Student: The target is a bacterial Activator of Hsp90 ATPase homologue 1/2-like C-terminal domain-containing protein.

Target sequence: MNQPSPAHELLVRKNITVAASPERAFEVFAREMGSWWPLPTHHIGAAEAVDVVVEPFAGGRWFERGADGIECDWGGVIAWEPPHRLLLAWELDAEWKHDPSVRSEVEVRFVPEGGGTRVELEHRKLSVFGERAAELRGILDSPGGWGGMLQEFAAKAR

Starting minibinder: SYSYLVFSLYSKHPSLLGLFNLEFFKGKNGLAFRLSPKKPFESEEEQDKKGDELYKAVLEEFKDEDVITILDYIQDEDGKYWAEVAVYELR

Co-folded model of the target and the binder:
């Protein structure tokens, strides 16, 4: 342990403002995730991914559906609190395979702001990736990660 | 246009905006710009404070525009703190 500062948790934090109400923003983010998630390049199944589903309750599944009808888990739903909060368990390992023991958390808050919504995203507990935590944080923080995905979300959340 | 709004932003918040470099670039749907710190922040607390202040100022200035505004909290590989705000044309 050799850190020069007290900031010890690896995480990705991003805020984005959308014109939609919190209710609409939550609906697009959680219930219509398949409409904005870049599935052609961001999926784990063998077949072309045709949808991604977040089940609308705590303890629900978070998974993709392929064109072959096969479902591949990404993780689960820890908290389903529309319209203001979604907490997901991210259970994809450093090789993009489902592993429930490699669990990080994605919290998304939907805060009313100026007639629209500020969407606050935090992907935390990235230390579960061990030696590869910094690498995975870099990928998730990159334009091909949460930043670019949130831009696609914002285009839908009107 | 957006150049006028950026100029207005600097005029209204000279001390805050003076901490940031401005870069225009081609975004997915048109012109975009980014405000990046000239120097890293001393702490996560300063990163949050200055990032949030900048973000709020940009949101207010561009409130009537069809744009996406993203605040990005960054800690680089040397452990230093940064905060960037980017504005993209939505359509």
């Amino acid at each position: 342990m050799n850190q020069p500062s007290p900031a010890h948790e690896l995480l990705v934090r991003k805020n984005i403002t959308v014109a939609a109400s919190p209710e609409r923003a939550f609906e697009v983010f959680a219930r219509e995730m398949g409409s904005w998630w870049p599935l052609p390049t961001h999926h784990i199944g063998a077949a072309e991914a045709v949808d991604v589903v977040v089940e609308p309750f705590a303890g629900g599944r978070w998974f993709e559906r392929g064109a072959d009808g096969i479902e591949c888990d990404w993780g689960g739903v820890i908290a389903w609190e529309p319209p203001h909060r979604l907490l997901l368990a991210w259970e994809l390992d450093a090789e993009w395979k489902h592993d429930p023991s490699v669990r990080s958390e994605v919290e998304v808050r939907f805060v009313p702001e100026g007639g629209g919504t500020r969407v606050e995203l935090e992907h935390r507990k990235l230390s579960v990736f061990g030696e590869r935590a910094a690498e995975l944080r870099g990928i998730l923080d990159s334009p091909g990660g949460w930043g670019g995905m949130l831009q696609e979300f914002a285009a839908k959340a009107r | 246009s957006y150049s006028y709004l950026v100029f207005s932003l600097y005029s209204k918040h000279p001390s805050l905006l003076g901490l940031f470099n401005l870069e225009f670039f081609k975004g997915k749907n048109g012109l975009a710009f980014r405000l990046s710190p000239k120097k890293p922040f001393e702490s996560e607390e300063e990163q949050d404070k200055k990032g949030d202040e900048l973000y709020k100022a940009v949101l207010e200035e561009f409130k009537d525009e069809d744009v996406i505004t993203i605040l990005d909290y960054i800690q680089d590989e040397d452990g230093k703190y940064w905060a960037e705000v980017a504005v993209y044309e939505l359509r």

All structures and binding outcomes discussed here are computational predictions, not measurements.

What happens with Y73Q and Q75E, in the binder's third strand?

Tutor: The starting design has no reliable placement on the target, so Tyr73 and Gln75 have no assignable contacts. The variant ranks lower. Its placement is also uncertain, leaving no structural explanation, and the start remains our template.

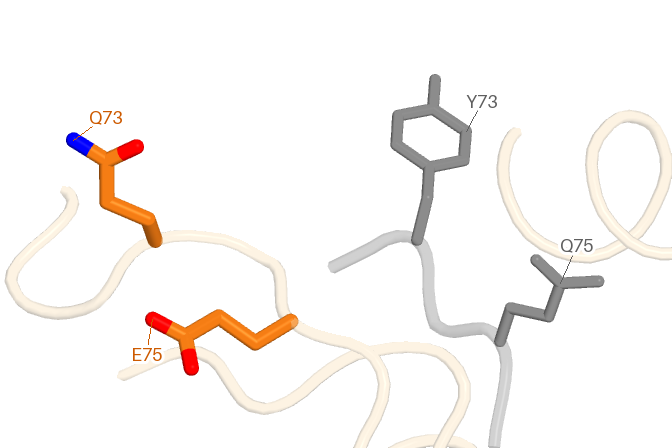
Y73Q and Q75E, with the old binder laid onto the new pose, show old side chains in gray and new in orange; target residues, otherwise blue, are too distant to draw. These views use one predicted model apiece and draw its polar contacts as dashes; the text counts only contacts that most of the models share.

Student: What about T69V in strand 3 with Y81F in strand 4?

Tutor: Thr69 and Tyr81 likewise have no assignable partners. The pair is favored by the calculation and becomes the template. The binder now has a defined pose, where Val69 grazes target Asn15, Ile16 and Thr17 and Phe81 makes no consistent target contact. Both mutations remove a hydroxyl, but neither can be credited alone.

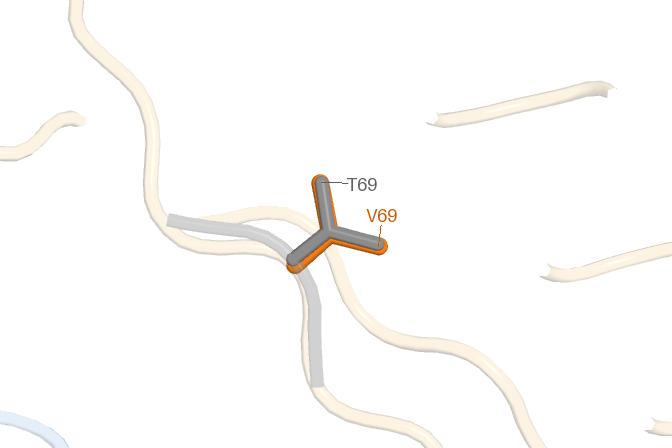
T69V, with no target residue near enough to draw.

Student: And Y88I, in strand 4?

Tutor: Tyr88 rests against target Gln151. Isoleucine is computed to be unfavorable, and the pose becomes uncertain. A shorter, branched side chain probably cannot replace the ring's broad surface.

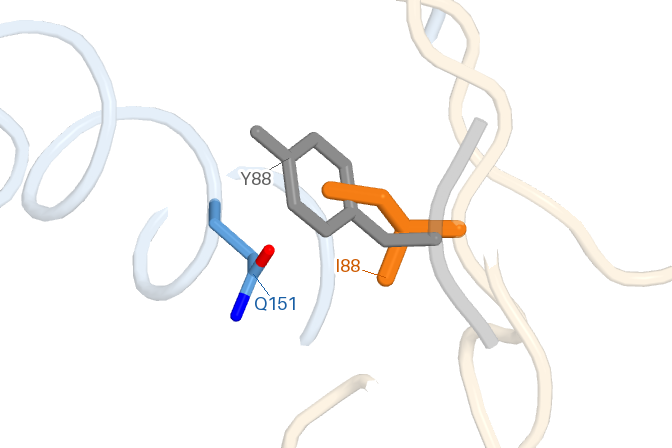
Y88I beside target Gln151.

Student: How does Q75E fare by itself?

Tutor: Gln75 lightly brushes target His8, Glu9 and Arg137. The variant ranks lower than the template and has no dependable pose. Its new negative charge may be repelled by Glu9.

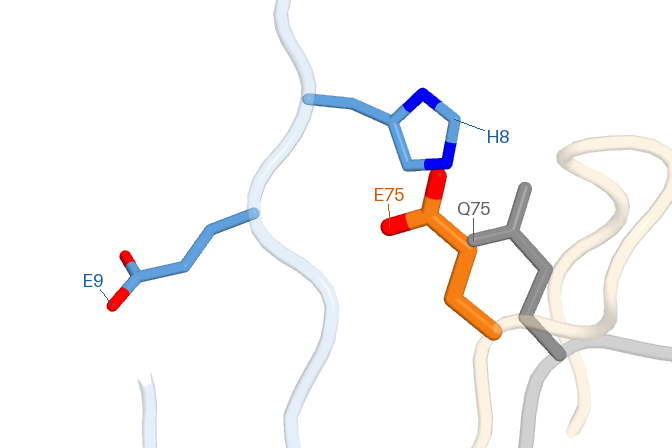
Q75E with target His8 and Glu9.

Student: What does L59H do in helix 3?

Tutor: Leu59 lies against target Thr17. The calculation disfavors histidine, and the binder's placement is no longer clear. A polar ring may suit the threonine's methyl group less well than leucine does.

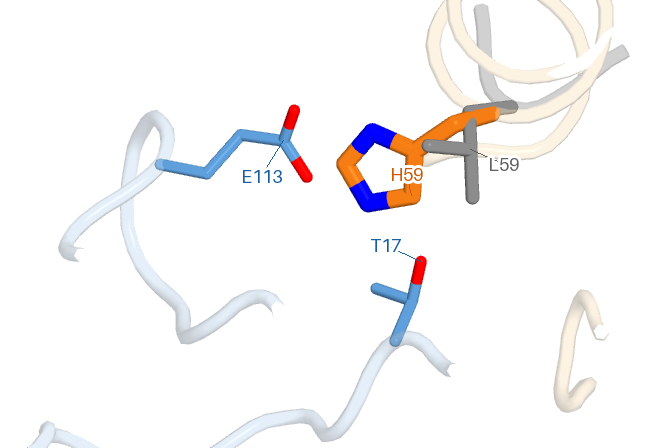
L59H with target Thr17 and Glu113.

Student: And L59R together with Y88S?

Tutor: Leu59 meets target Thr17, while Tyr88 covers target Gln151. This pair ranks lower, without a reliable pose. Adding a charge at one site and removing a ring at the other could spoil both contacts, though their effects cannot be separated.

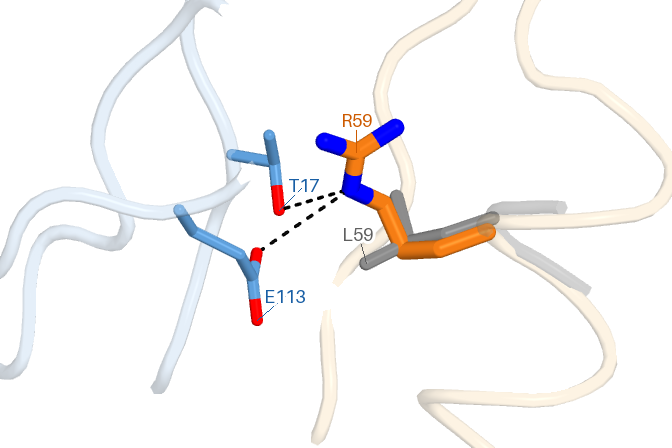
L59R near target Thr17 and Glu113.

Student: What about D48Y, in helix 3?

Tutor: Asp48 forms a salt bridge with target Arg13. Tyrosine is computed to be strongly unfavorable. No trustworthy pose remains, plausibly because a bulky neutral ring cannot supply that charge pairing.

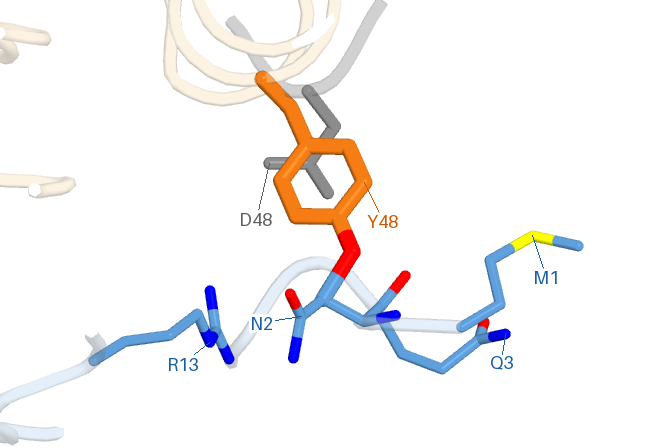
D48Y with target Met1, Asn2, Gln3 and Arg13.

Student: How does L59F compare with the template?

Tutor: It again replaces the leucine against target Thr17, and it ranks lower, with an uncertain pose. Since histidine, arginine and phenylalanine all appear in disfavored variants, leucine's shape may matter as well as its hydrophobicity.

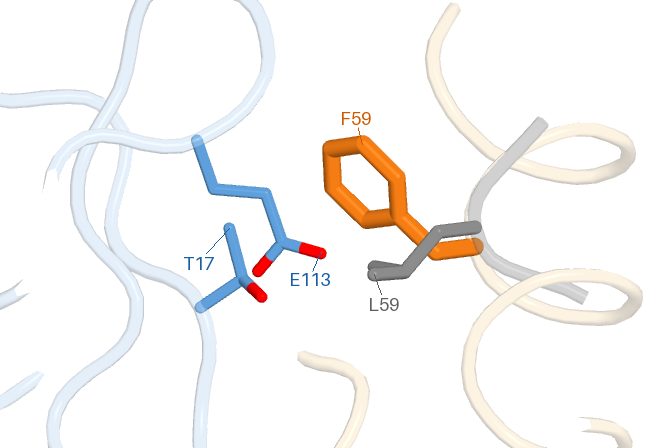
L59F beside target Thr17 and Glu113.

Student: What happens with D48E plus D72S?

Tutor: Asp48 pairs with target Arg13. Asp72, in strand 3, lies against target Lys14 and forms a salt bridge with it, but also sits near the target's negative Asp141. The variant ranks far higher and becomes the template.

Glu48 keeps the Arg13 bridge, and Ser72 hydrogen-bonds to Lys14. Binder Tyr55 now packs against target Ile16 and hydrogen-bonds to its backbone, while binder Ile70 gains contact with Lys14. Relief of repulsion and glutamate's longer reach may let the binder settle better, but neither mutation is tested alone.

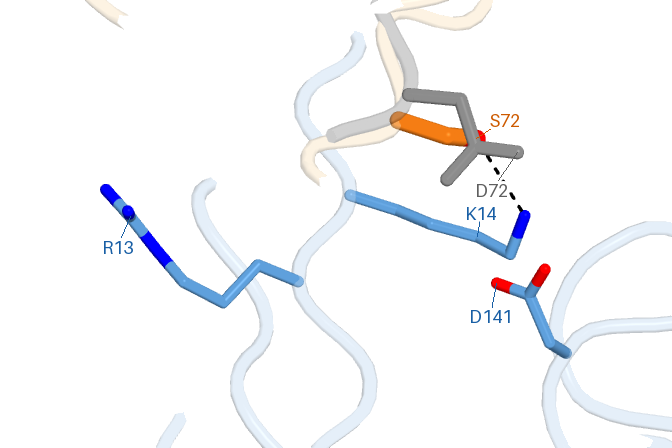
D72S with target Arg13, Lys14 and Asp141.

Student: And L90N, in the loop at the binder's C-terminus?

Tutor: Leu90 nestles against target Ala155 and Arg158. Asparagine is disfavored by the calculation. It hydrogen-bonds to Arg158, which apparently does not repay the lost nonpolar packing.

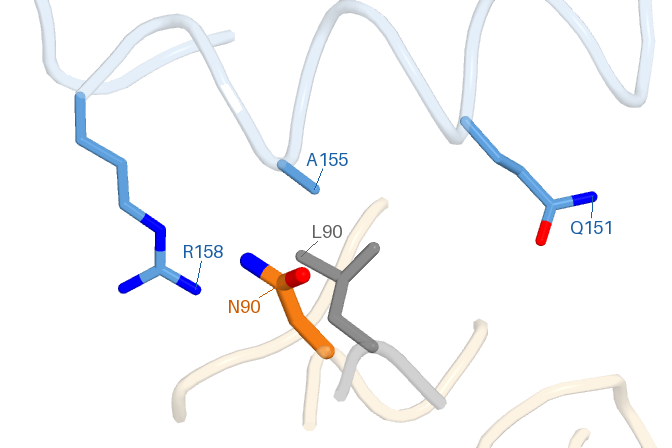
L90N with target Gln151, Ala155 and Arg158.

Student: What about D66K with I70Y?

Tutor: Asp66, in a loop, forms a salt bridge with target Arg158, and Ile70, in strand 3, sits against target Lys14 and Ile16. The variant ranks far lower and cannot be placed reliably. Lysine may repel Arg158, and tyrosine may crowd the strand's contacts; either could be responsible.

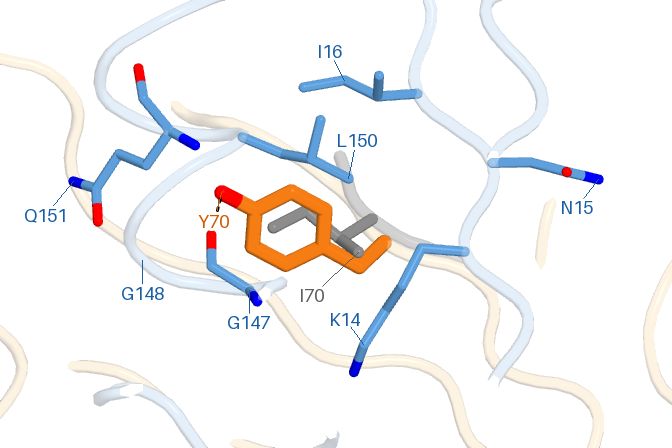
I70Y amid target residues including Lys14, Ile16, Gly147 and Leu150.

Student: How do V69I and L90R fare?

Tutor: Val69 only skims target Asn15, Ile16 and Thr17, whereas Leu90 leans on target Ala155 and Arg158. Together the mutations are computed to be strongly unfavorable. Ile69 keeps the same light contacts. Arg90 hydrogen-bonds to the backbone of target Ala154 but lies against Arg158, suggesting charge repulsion. Binder Tyr55 also loses its hold on Ile16, so the cost may extend beyond the loop.

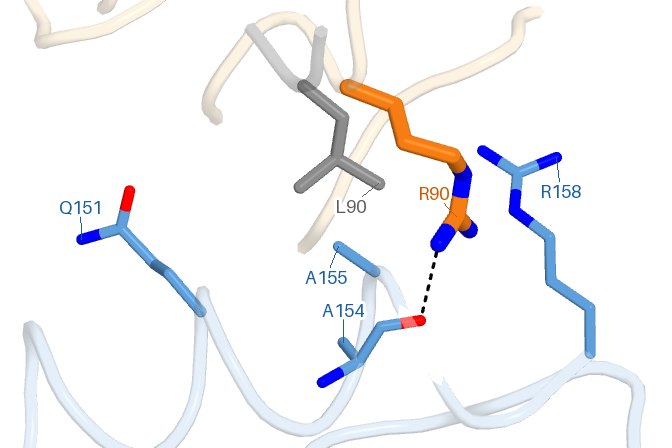
L90R with target Gln151, Ala154, Ala155 and Arg158.

Student: And E44Y with Q75M?

Tutor: Glu44, in helix 3, makes another salt bridge to target Arg13. In this template, Gln75 grazes target Glu9, Leu10 and Arg137. The calculation disfavors the pair. Tyr44 hydrogen-bonds to Arg13, while binder Met75 and Phe81 both meet target Ala7. That added packing seems insufficient to offset the lost charge pair.

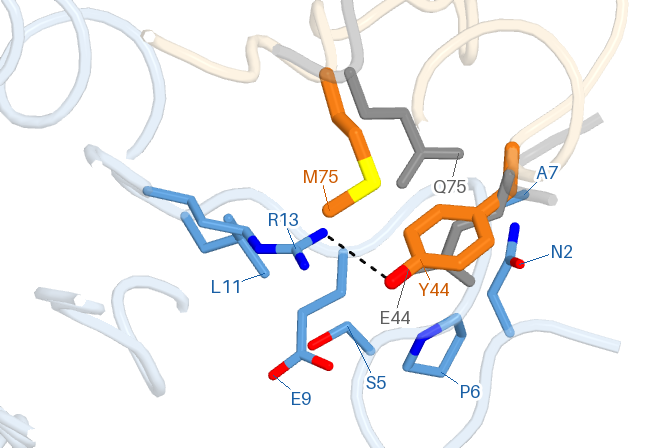
Q75M and E44Y with target residues including Ala7, Glu9 and Arg13.

Student: What comes of K28Y with I70M?

Tutor: Lys28, in a loop, forms a salt bridge with target Glu152, and Ile70 rests on target Lys14 and Ile16. This variant is strongly disfavored by the calculation. Tyr28 hydrogen-bonds to the backbone of target Pro143 and lies against target Gly148 and Gln151. Met70 keeps Ile16 but trades Lys14 for target Gly147, and binder Tyr55 loses both its packing and its hydrogen bond with Ile16. The missing salt bridge, the disturbed strand contacts, or both may be to blame.

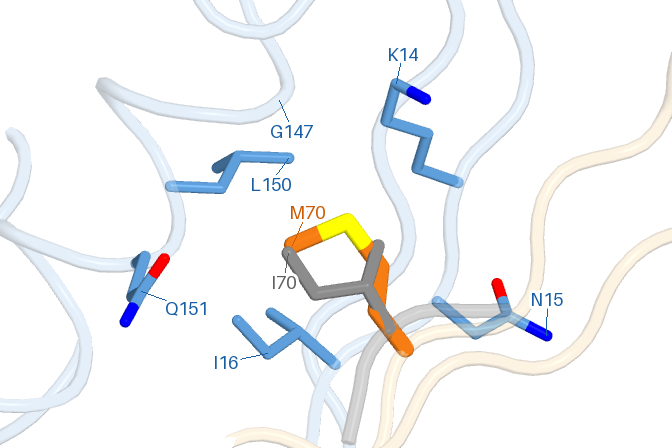
I70M with target residues including Lys14, Ile16 and Gly147.

Student: What do E44Q and E48W do?

Tutor: Both glutamates pair with target Arg13. The variant ranks far lower. Gln44 merely brushes target Ser5 through His8, Trp48 rests on target Pro4 and Arg13, and binder Ile70 loses contact with target Lys14. Removing both acidic partners of Arg13 is the likely cost.

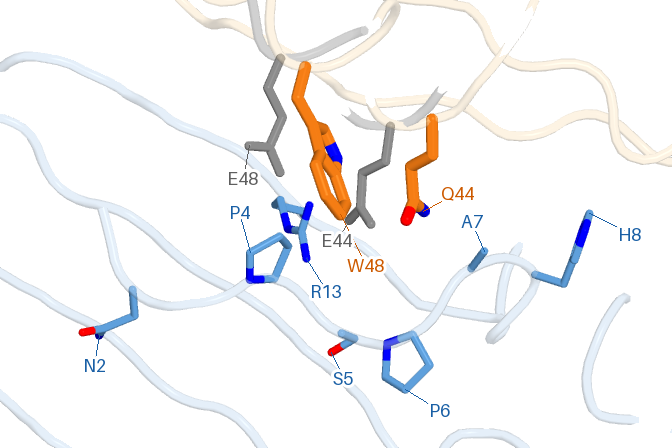
E48W and E44Q with target residues including Pro4, Ser5, His8 and Arg13.

Student: And E44D with E48L?

Tutor: These replace the same two partners of target Arg13, and the pair is computed to be unfavorable. Asp44 keeps a salt bridge to Arg13, touches target Pro4 and hydrogen-bonds to the backbone of target Ser5. Leu48 meets target Asn2 and Pro4, and the backbone of binder Gln75 gains a hydrogen bond to target Arg137. These additions apparently cannot make up for losing the bridge at position 48.

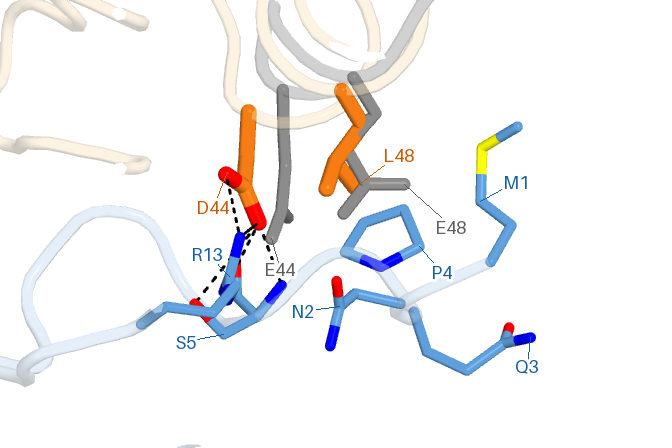
E44D and E48L with target residues including Asn2, Pro4, Ser5 and Arg13.

Student: What about E84K, in strand 4?

Tutor: Glu84 has no lasting contact with the target. The variant ranks higher and becomes the template. Lys84 has no consistent target partner either, so the contacts do not explain the gain.

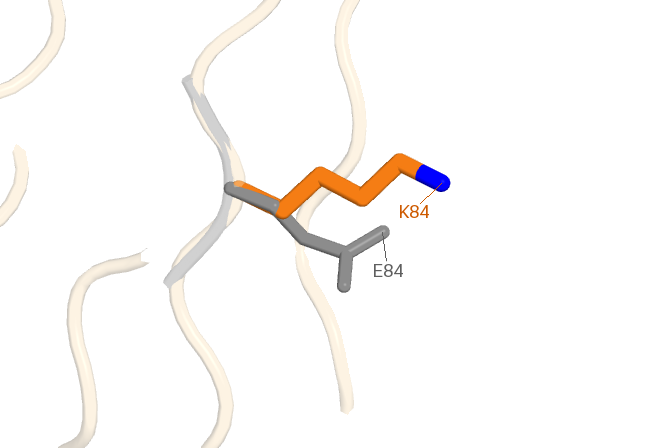
E84K, with no target residue close enough to appear.

Student: How does I70M fare on its own?

Tutor: Ile70 still lies against target Lys14 and Ile16. Methionine is computed to be strongly unfavorable. It turns to target Gly147 and Leu150 instead, and although binder Lys28 gains packing with target Glu152, binder Tyr55 loses its hydrogen bond to the Ile16 backbone. Both methionine variants lose that bond, suggesting that compact, branched isoleucine helps seat the binder along the target's strand.

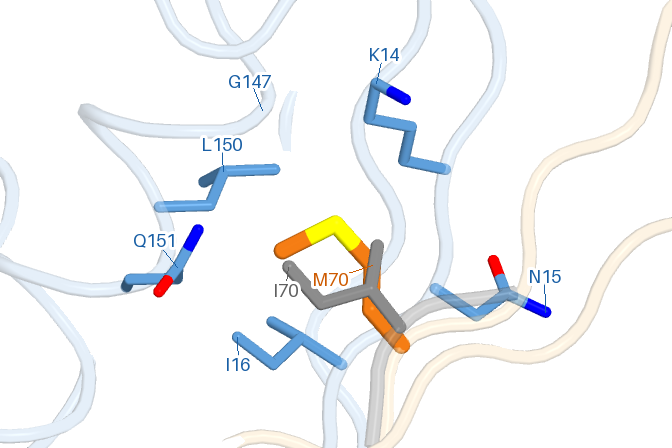
I70M alone, with target residues including Lys14, Ile16, Gly147 and Leu150.

Student: Which design is best overall?

Tutor: The template carrying D48E, T69V, D72S, Y81F and E84K. It ranks far higher than the start, and its interface is predicted with confidence.

Final sequence: SYSYLVFSLYSKHPSLLGLFNLEFFKGKNGLAFRLSPKKPFESEEEQEKKGDELYKAVLEEFKDEDVIVILSYIQDEDGKFWAKVAVYELR

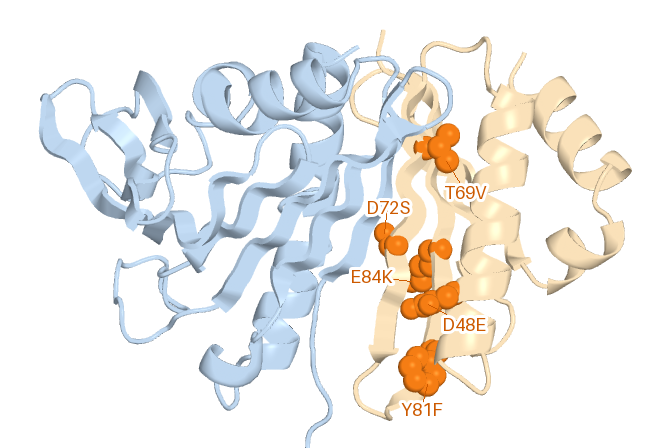
The final complex, with the target in pale blue, the binder in pale orange and side chains that differ from the start as orange spheres.

Student: So what does this target want from a binder?

Tutor: The predictions favor a binder strand paired with the target's, through backbone hydrogen bonds from Leu71 to target Asn15 and from Tyr73 to target Arg13. Around it they favor closely fitted packing: Ile70 on target Lys14 and Ile16, Leu59 on target Thr17, and Tyr55 covering target Asn15 and Ile16 while hydrogen-bonding to that strand. Binder Ile68, Tyr88 and Leu90 supply nonpolar surface to the target helix at Gln151, Ala154 and Ala155.

They also favor complementary charges: acids at 44 and 48 for target Arg13 and, on thinner evidence, Asp66 for target Arg158 and Lys28 for target Glu152. A small, neutral hydrogen-bonding residue seems to suit position 72, near target Lys14 and Asp141.

The calculation argues against long or aromatic side chains at 70, rings at 59, losing the ring at 88, an acid at 75, polar residues at 90 and positive charges near target Arg158. Above all, it repeatedly disfavors variants that give up a salt bridge to target Arg13, even when they add other contacts.